Engineer: The target is a DUF1642 domain-containing protein from Aerococcaceae, or possibly one domain of it, and the binder is an 86-residue helical miniprotein.

Target sequence: MGIFDLFKRKKNVKVEHENTQPTQVTEDFVGLKLSTNTLNVIEPTNEQINQAAEVAINAFDEFVLLEWRSQGGQFAFIQGIGFGTSYRLEYAPIGSQAGYAYVVEGVSLEDAQSYFFEFAEQHKVNFDASWQWQAIV

Starting binder: MEEESDREQRRHLRYMRIVQAIMRRVARELYNSGGEITEEALLEALQREINRVVPDDEDRAFMLRYVGRYVPYFVQRLREHRRRQQ

Here is the predicted structure of the unmutated complex.
């Protein structure tokens, strides 16, 4: 998988596998997309999502990002940033103000994977009062 | 309205992804250098790299603001990782 990602940027496809330079070209996609620093997968499997989450929780240079875009242009995302044994999660539902998200910290790997799975299936997550709406930029 | 906010959120996320790629590269270089890991060292390295590779003034300002928010978290991650390796 890692070696495969190193060579994929030669292809003119809608999936970006590594972005080491700023670009003005916006990748078009419809559906679900998984991104990490080494992967960009359209319509990822649950196993791919779980594996990405297992890697990223304890990797100082990784993250997990799930994006969803409907055919009508709706957009939502959830991102996980790992701190060894827990995640910070950032969730932006459809229609949310740009640059803001619901944020929670101290989330176990198992709970983060459950939230990622929920987002992958429903394109939203059921969150509680521990999540705080705040600027993330 | 809703479509516009979603488009703007997606655009912001695109910039965040670019910054995250830069942070990955810079953080790994700082970690591999063996030197002291501080917020000042990481921030300076990130600012230098963003200024070098991001030509547009607005994009650069956005990305510099983003890194300033997240540098403490990355330093924590780097220090934790180094501690576990000892």
């Amino acid at each position: 998988m890692g070696i495969f990602d190193l060579f994929k940027r030669k292809k003119n496809v809608k999936v970006e596998h590594e972005n080491t330079q700023p670009t003005q070209v916006t990748e078009d996609f419809v559906g679900l997309k998984l991104s990490t620093n080494t992967l960009n997968v359209i319509e990822p499997t649950n196993e791919q999502i779980n594996q990405a989450a297992e890697v990223a929780i304890n990797a100082f240079d990784e993250f997990v990002l799930l994006e969803w875009r409907s055919q009508g242009g709706q957009f939502a995302f959830i991102q996980g940033i790992g701190f060894g044994t827990s995640y910070r999660l950032e969730y932006a539902p459809i229609g949310s103000q740009a640059g803001y998200a619901y944020v929670v910290e101290g989330v176990s790997l198992e709970d983060a994977q459950s939230y990622f799975f929920e987002f992958a299936e429903q394109h939203k997550v059921n969150f509680d009062a521990s999540w705080q709406w705040q600027a993330i930029v | 309205m809703e479509e516009e906010s979603d488009r703007e959120q997606r655009r912001h996320l695109r910039y965040m992804r670019i910054v995250q790629a830069i942070m990955r590269r810079v953080a790994r270089e700082l970690y591999n250098s063996g030197g002291e890991i501080t917020e000042e060292a990481l921030l300076e390295a990130l600012q230098r790299e963003i200024n070098r590779v991001v030509p547009d003034d607005e994009d650069r300002a956005f990305m510099l603001r983003y890194v300033g928010r997240y540098v403490p978290y990355f330093v924590q991650r780097l220090r934790e990782h180094r501690r576990r390796q000892q």

Where does it sit?

Analyst: Binder helix 1 crosses target strands bearing L65, F75 and F77, while helix 3 lies by the target's F60, F83 and C-terminal tail. All the structures and binding effects here are computed, not measured.

Engineer: Is there any predicted binding penalty from the binder mutations L13A, V54R, Y66W and R69Q?

Analyst: None, and no bonus either. In helix 1, A13 keeps the target's F75 and F77 but no longer reaches L65 or E67. In helix 3, Q69 loses arginine's hydrogen bonds to the target's tail, though it and W66 pack against V137 there. R54 makes no lasting contact. The binder shifts and picks up the target's I3, F4 and F7, which may offset the losses. The starting design remains the running best.

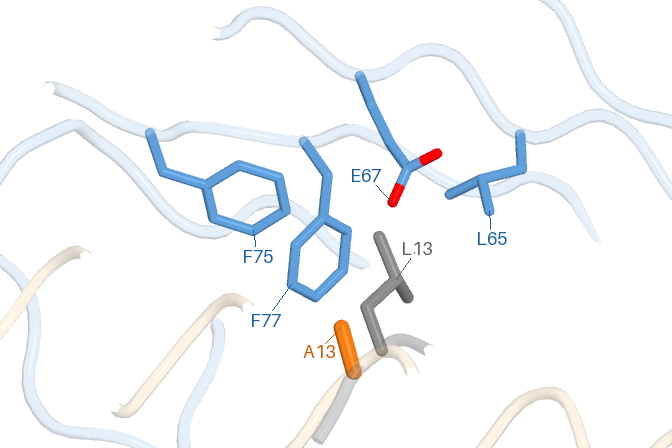
L13A beside target L65, E67, F75 and F77, with the old side chain gray, the new one orange and target residues blue. Here and below, any dashes link polar atoms that lie close in one sampled model; some don't hold up in repeat predictions, and the text doesn't count them.

Engineer: How do D6E, Q20H, R25K and R77K affect recognition of the target?

Analyst: Predicted recognition suffers. Binder R77, in helix 3, hydrogen-bonds to the target backbone at A59, F60, E62 and G82. Lysine keeps only A59 and G82 of those bonds, plausibly because an amine spans less than a guanidinium. E6 loses its backbone bonds to target F75 and G95, H20 lacks the bond to target Q79, and K25 stays off the interface. The pose also moves, so blame is hard to assign.

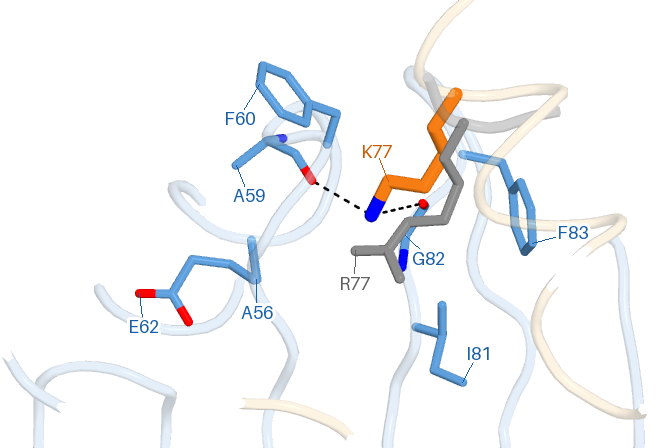
R77K with target A59, F60, E62, I81, G82 and F83.

Engineer: Classify the Q9A, Q20H variant as affinity-enhancing, affinity-reducing or neutral.

Analyst: Affinity-reducing, by prediction. Binder Q9, in helix 1, packs among target F75, F77, A92 and A98 and hydrogen-bonds along the stretch from S96 to Y100. Alanine has no amide and retains only F75. H20 keeps target F63 and Q79 and adds I81, so position 9 is the likelier cause.

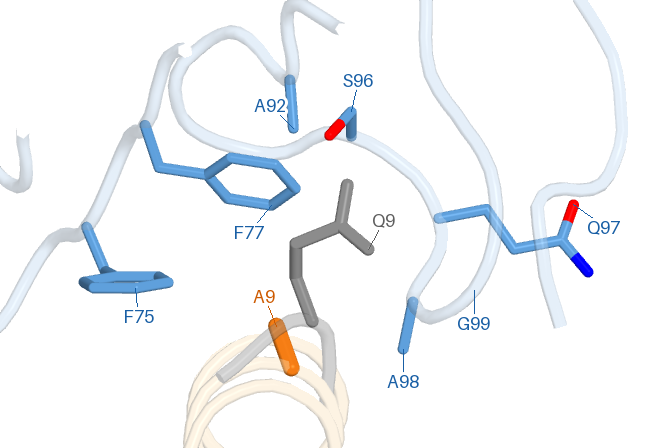
Q9A with target F75, F77, A92 and S96 through G99.

Engineer: My colleague expects the R17N, Q20T variant to bind more poorly than the running best. Do you agree?

Analyst: Yes, it is predicted to be far poorer, and no reliable bound arrangement emerges. In the running best, binder R17 touches target L65 and bonds to N40, while binder Q20 meets target F63 and Q79. The shorter replacements may not reach, but I have no new contacts to judge from.

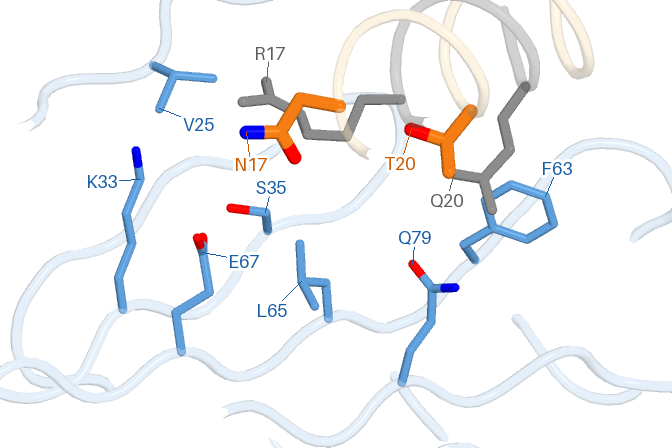
R17N and Q20T with target K33, S35, F63, L65, E67 and Q79.

Engineer: Do L13W and L78W carry a binding penalty?

Analyst: Yes, a predicted penalty. W13 keeps target F75 and F77 and reaches I136, but gives up L65 and E67. In helix 3, W78 only grazes target F60, against which leucine packs. Binder D6 also loses contacts with target Q74 and F75. The indoles may be too bulky to seat well.

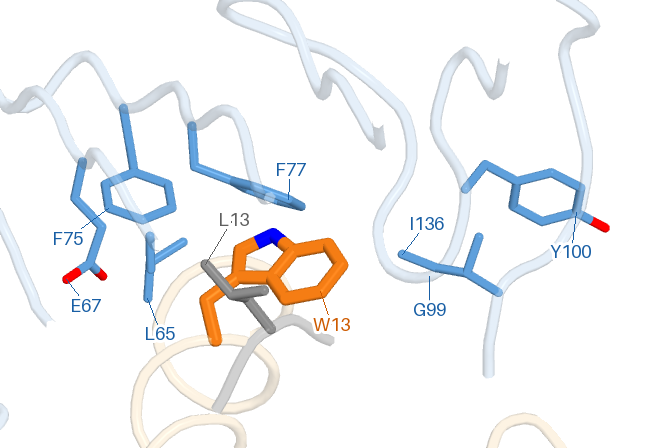
L13W with target L65, E67, F75, F77 and I136.

Engineer: What happens to recognition with R17E and R24K?

Analyst: It suffers greatly in the prediction. E17 turns a like-charge encounter with target K33 into a salt bridge, but now sits near the acidic target E67 and loses L65 and N40. Further along helix 1, K24 still touches target N37 and D61, without arginine's salt bridge to D61. The pose shifts. Pairing one charge apparently does not make up for the rest.

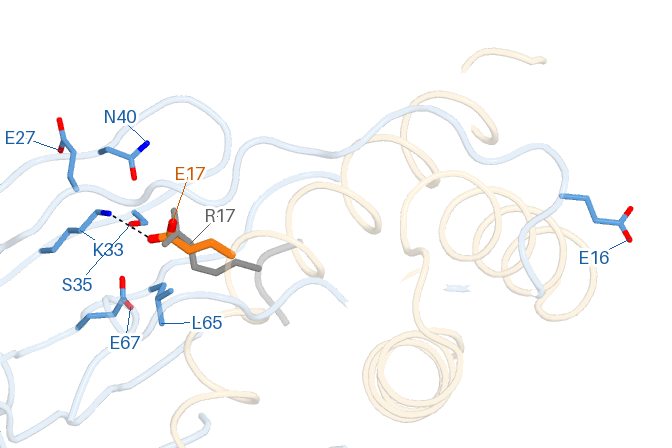
R17E with target K33, N40, L65 and E67.

Engineer: How would you classify Q9V, I18L, Q20F and R28H together?

Analyst: Strongly affinity-reducing, as modelled. V9 touches only target F75 and cannot reproduce glutamine's hydrogen bonds. F20 packs against target F63 and I81 but cannot bond to Q79. H28 trades a salt bridge with target D61 for a hydrogen bond, and L18 has no stable partner. With the pose displaced too, I infer that hydrophobic contact does not replace these polar links.

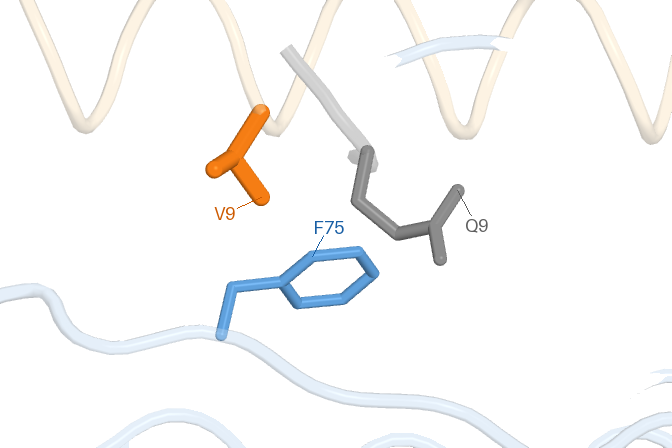
Q9V near target F75, with the old binder superimposed on the new pose.

Engineer: Would my colleague be right to expect weaker binding from E3D, E8N, L13F and R24K?

Analyst: Yes, much weaker predicted binding. F13 retains target F75 and F77 but, like tryptophan, loses L65 and E67. K24 leaves target D61 and bonds to the N37 backbone. N8 loosens from target A98, while position 3 has little contact either way. The binder moves and its Q9 loses contacts, perhaps because the ring at 13 disturbs helix 1.

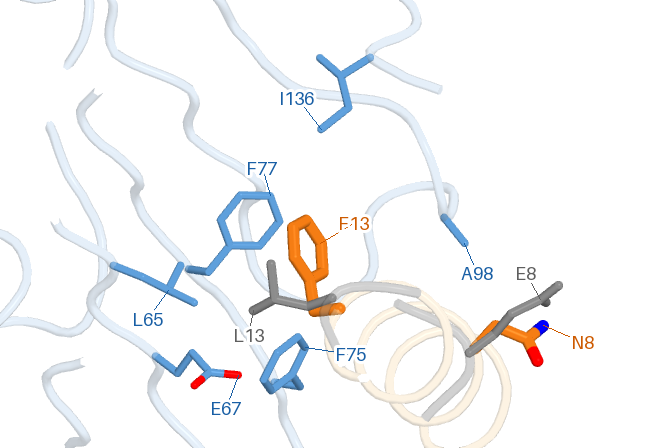
L13F and E8N with target L65, E67, F75, F77 and A98.

Engineer: Any penalty from L13V and A21K?

Analyst: None; they bring a large predicted bonus. V13 keeps all of leucine's target partners, L65, E67, F75 and F77, with a smaller side chain. Alanine at 21 hardly meets target N37, whereas K21 hydrogen-bonds to its backbone. Binder R17 gains salt bridges to target E27 and E67, although binder Q9 and R77 shed some contacts. Valine may let the helix settle better, but the credit cannot be divided. This variant becomes the running best.

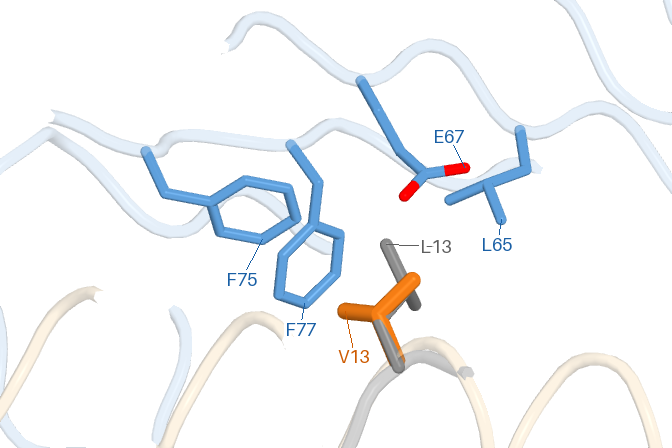
L13V with target L65, E67, F75 and F77.

Engineer: How is recognition affected by V13E, F62M, Y66F and R84Q?

Analyst: It is predicted to suffer badly, with no dependable pose. E13 would put an acid on a largely hydrophobic patch beside target E67, a plausible cause. The helix 3 mutations also alter binder F62's contact with target V137, R84's bond to target N58, and the marginal Y66.

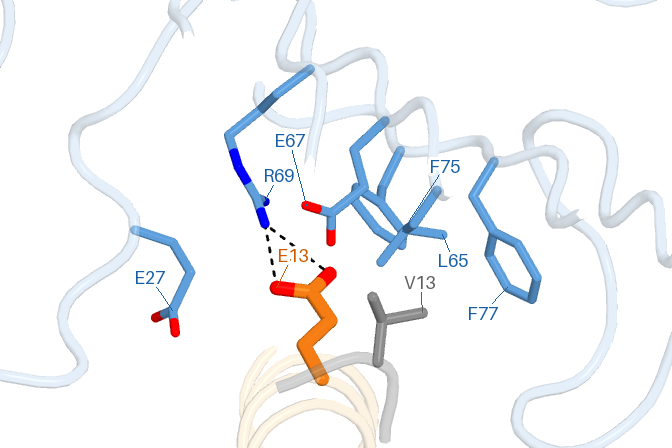
V13E with target L65, E67, R69, F75 and F77.

Engineer: Which class do V13Y, E29V, Q76L and L78F fall into?

Analyst: Strongly affinity-reducing in the prediction, again without a trustworthy pose. Tyrosine may crowd the patch that valine fits, consistent with the other aromatics at 13. But binder Q76 and L78 normally rest on target F83 and F60, so those replacements could matter too. Binder E29 has no persistent contact to lose.

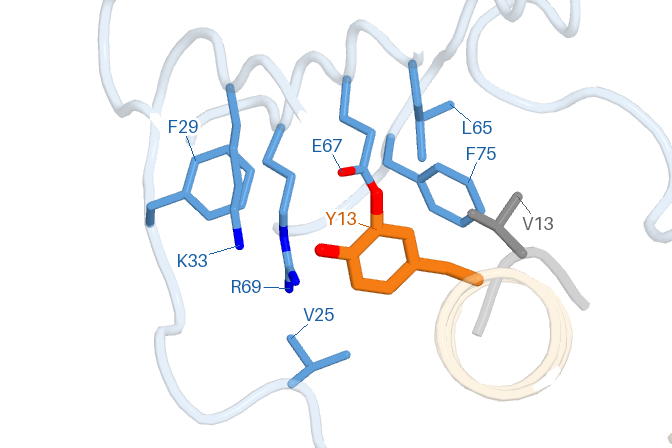
V13Y with target L65, E67, F75 and neighbouring residues.

Engineer: My colleague thinks Q20H, R52E, F62I and Q76K bind more poorly than the running best. Is that so?

Analyst: No, predicted binding is stronger. In the running best, binder Q20 touches only target F63. H20 adds packing on Q79 and I81, a hydrogen bond to Q79 and a backbone bond to N37. In helix 2, E52 forms a salt bridge with target R9, where arginine has no partner. K76 keeps target F83, while I62 largely lets go of V137. Imidazole offers both a flat face and polar atoms, but Q20H also appears in poorer variants, so it cannot take sole credit. This is the new running best.

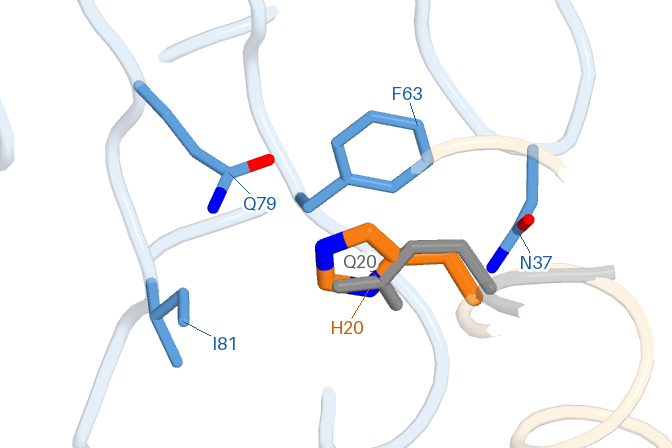
Q20H with target N37, F63, Q79 and I81.

Engineer: Is there a binding cost to R24V and Y66F?

Analyst: Yes, a predicted one. V24 still packs against target N37 and D61, and F66 against I136 and V137, so their own contacts explain little. Nearby, binder H20 and K21 lose their backbone bonds to target N37. Valine may suit that polar, acidic spot less well than arginine.

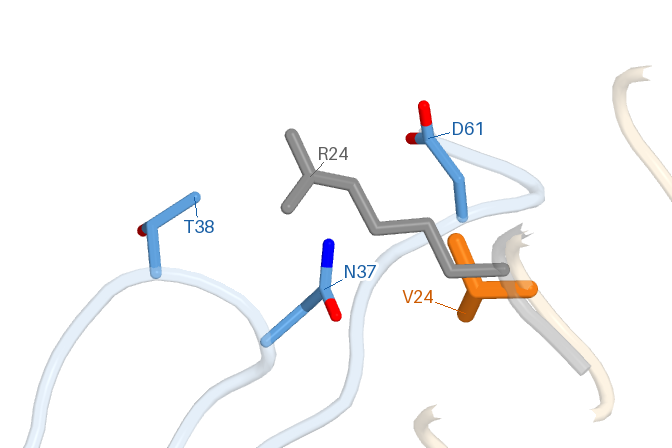
R24V with target N37, T38 and D61.

Engineer: What do E2S, Q9H, R17W and R25D do to recognition?

Analyst: It declines in the model. H9 packs in glutamine's niche but makes none of its hydrogen bonds. W17 moves onto target F63, abandoning L65 and the salt bridges to E27 and E67. Positions 2 and 25 lose only glancing contacts, so the polar losses at 9 and 17 seem the likelier reason.

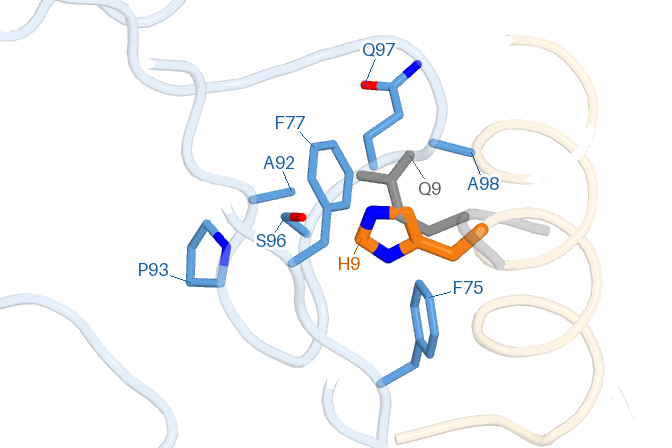
Q9H with target F75, F77, A92 and S96 through A98.

Engineer: Are Q9E and L78I enhancing, reducing or neutral for affinity?

Analyst: Predicted to be affinity-reducing. I78 keeps target F60, and E9 keeps glutamine's packing. However, the bonds to target S96, Q97, G99 and Y100 give way to a bond to the A98 backbone. Glutamate has nearly the same shape but lacks the amide's donor group, which probably matters here.

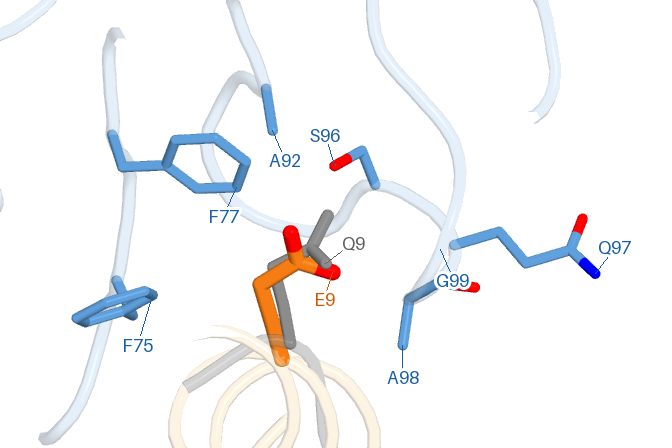
Q9E with target F75, F77, A92 and S96 through G99.

Engineer: Is my colleague right that E8D, A27D, K76A and R77A weaken binding?

Analyst: Yes, the predicted drop is large. A77 still touches target F60, but loses the backbone bonds to F60 and E62 and the packing on I81 and F83. A76 loses F83 as well. D27 puts a charge against target F60, while D8 remains peripheral. The binder shifts, plausibly because helix 3 has lost much of its hold.

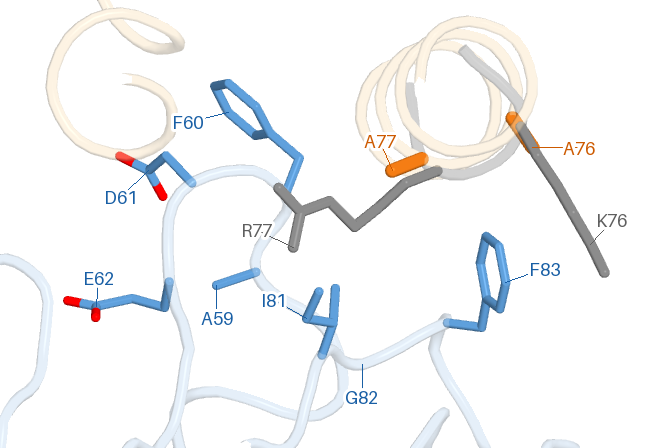
R77A and K76A with target F60, E62, I81 and F83.

Engineer: Any penalty from D6E and R77L?

Analyst: Yes, a large predicted penalty. L77 packs against target F60 and F83, but loses I81 and cannot make arginine's hydrogen bonds. E6 keeps target Q74 while losing F75 and the bond to G95, and binder Q9 loses backbone bonds too. Both ends of the interface loosen, so either mutation could be responsible.

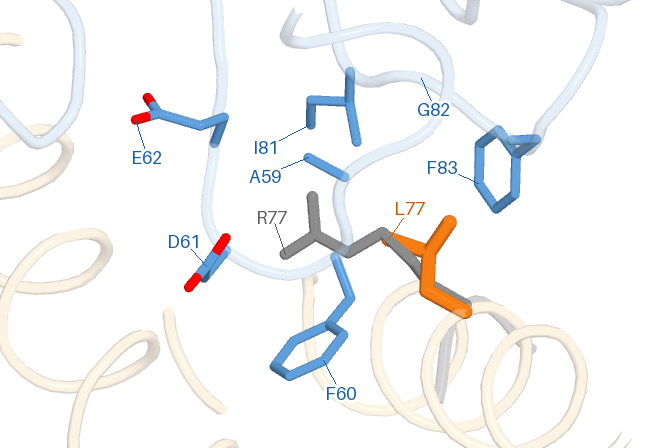
R77L with target F60, E62, I81 and F83.

Engineer: Which design comes out best overall?

Analyst: The one carrying L13V, Q20H, A21K, R52E, F62I and Q76K. It is predicted to bind far better than the start, with a confidently modelled interface.

Final binder: MEEESDREQRRHVRYMRIVHKIMRRVARELYNSGGEITEEALLEALQREINEVVPDDEDRAIMLRYVGRYVPYFVKRLREHRRRQQ

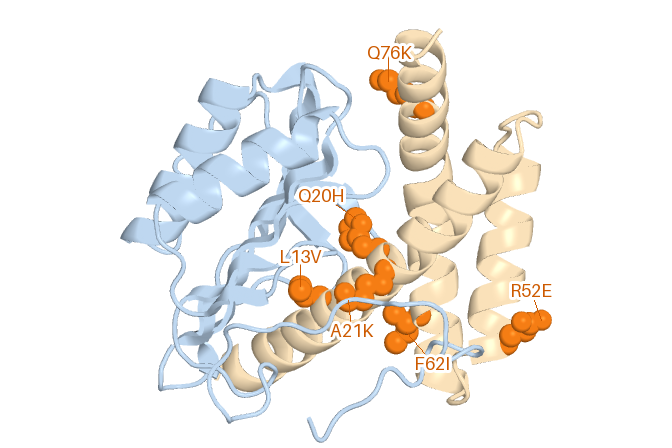
The final complex, with the target pale blue, the binder pale orange and side chains that differ from the start as orange spheres.

Engineer: So what does this target want from a binder?

Analyst: The predictions favor polar anchors around compact hydrophobic packing, though every variant combines mutations, so individual roles are inferred. Helix 1 does best with aspartate at 6 by target Q74 and G95, glutamine at 9 for the S96 to Y100 stretch, and valine at 13 against L65, F75 and F77. Arginine at 17 pairs with target E27 and E67. Histidine at 20 meets target F63 and Q79, lysine at 21 reaches N37, and arginines at 24 and 28 flank D61.

Glutamate at 52 complements target R9. In helix 3, arginine at 77 both bonds to the backbone around target F60 and packs against I81 and F83, with leucine at 78 resting on F60.

The predictions argue against aromatic or acidic residues at 13, lengthening binder D6, and replacing binder Q9, R17, R24 or R77, even with close relatives such as glutamate for glutamine or lysine for arginine.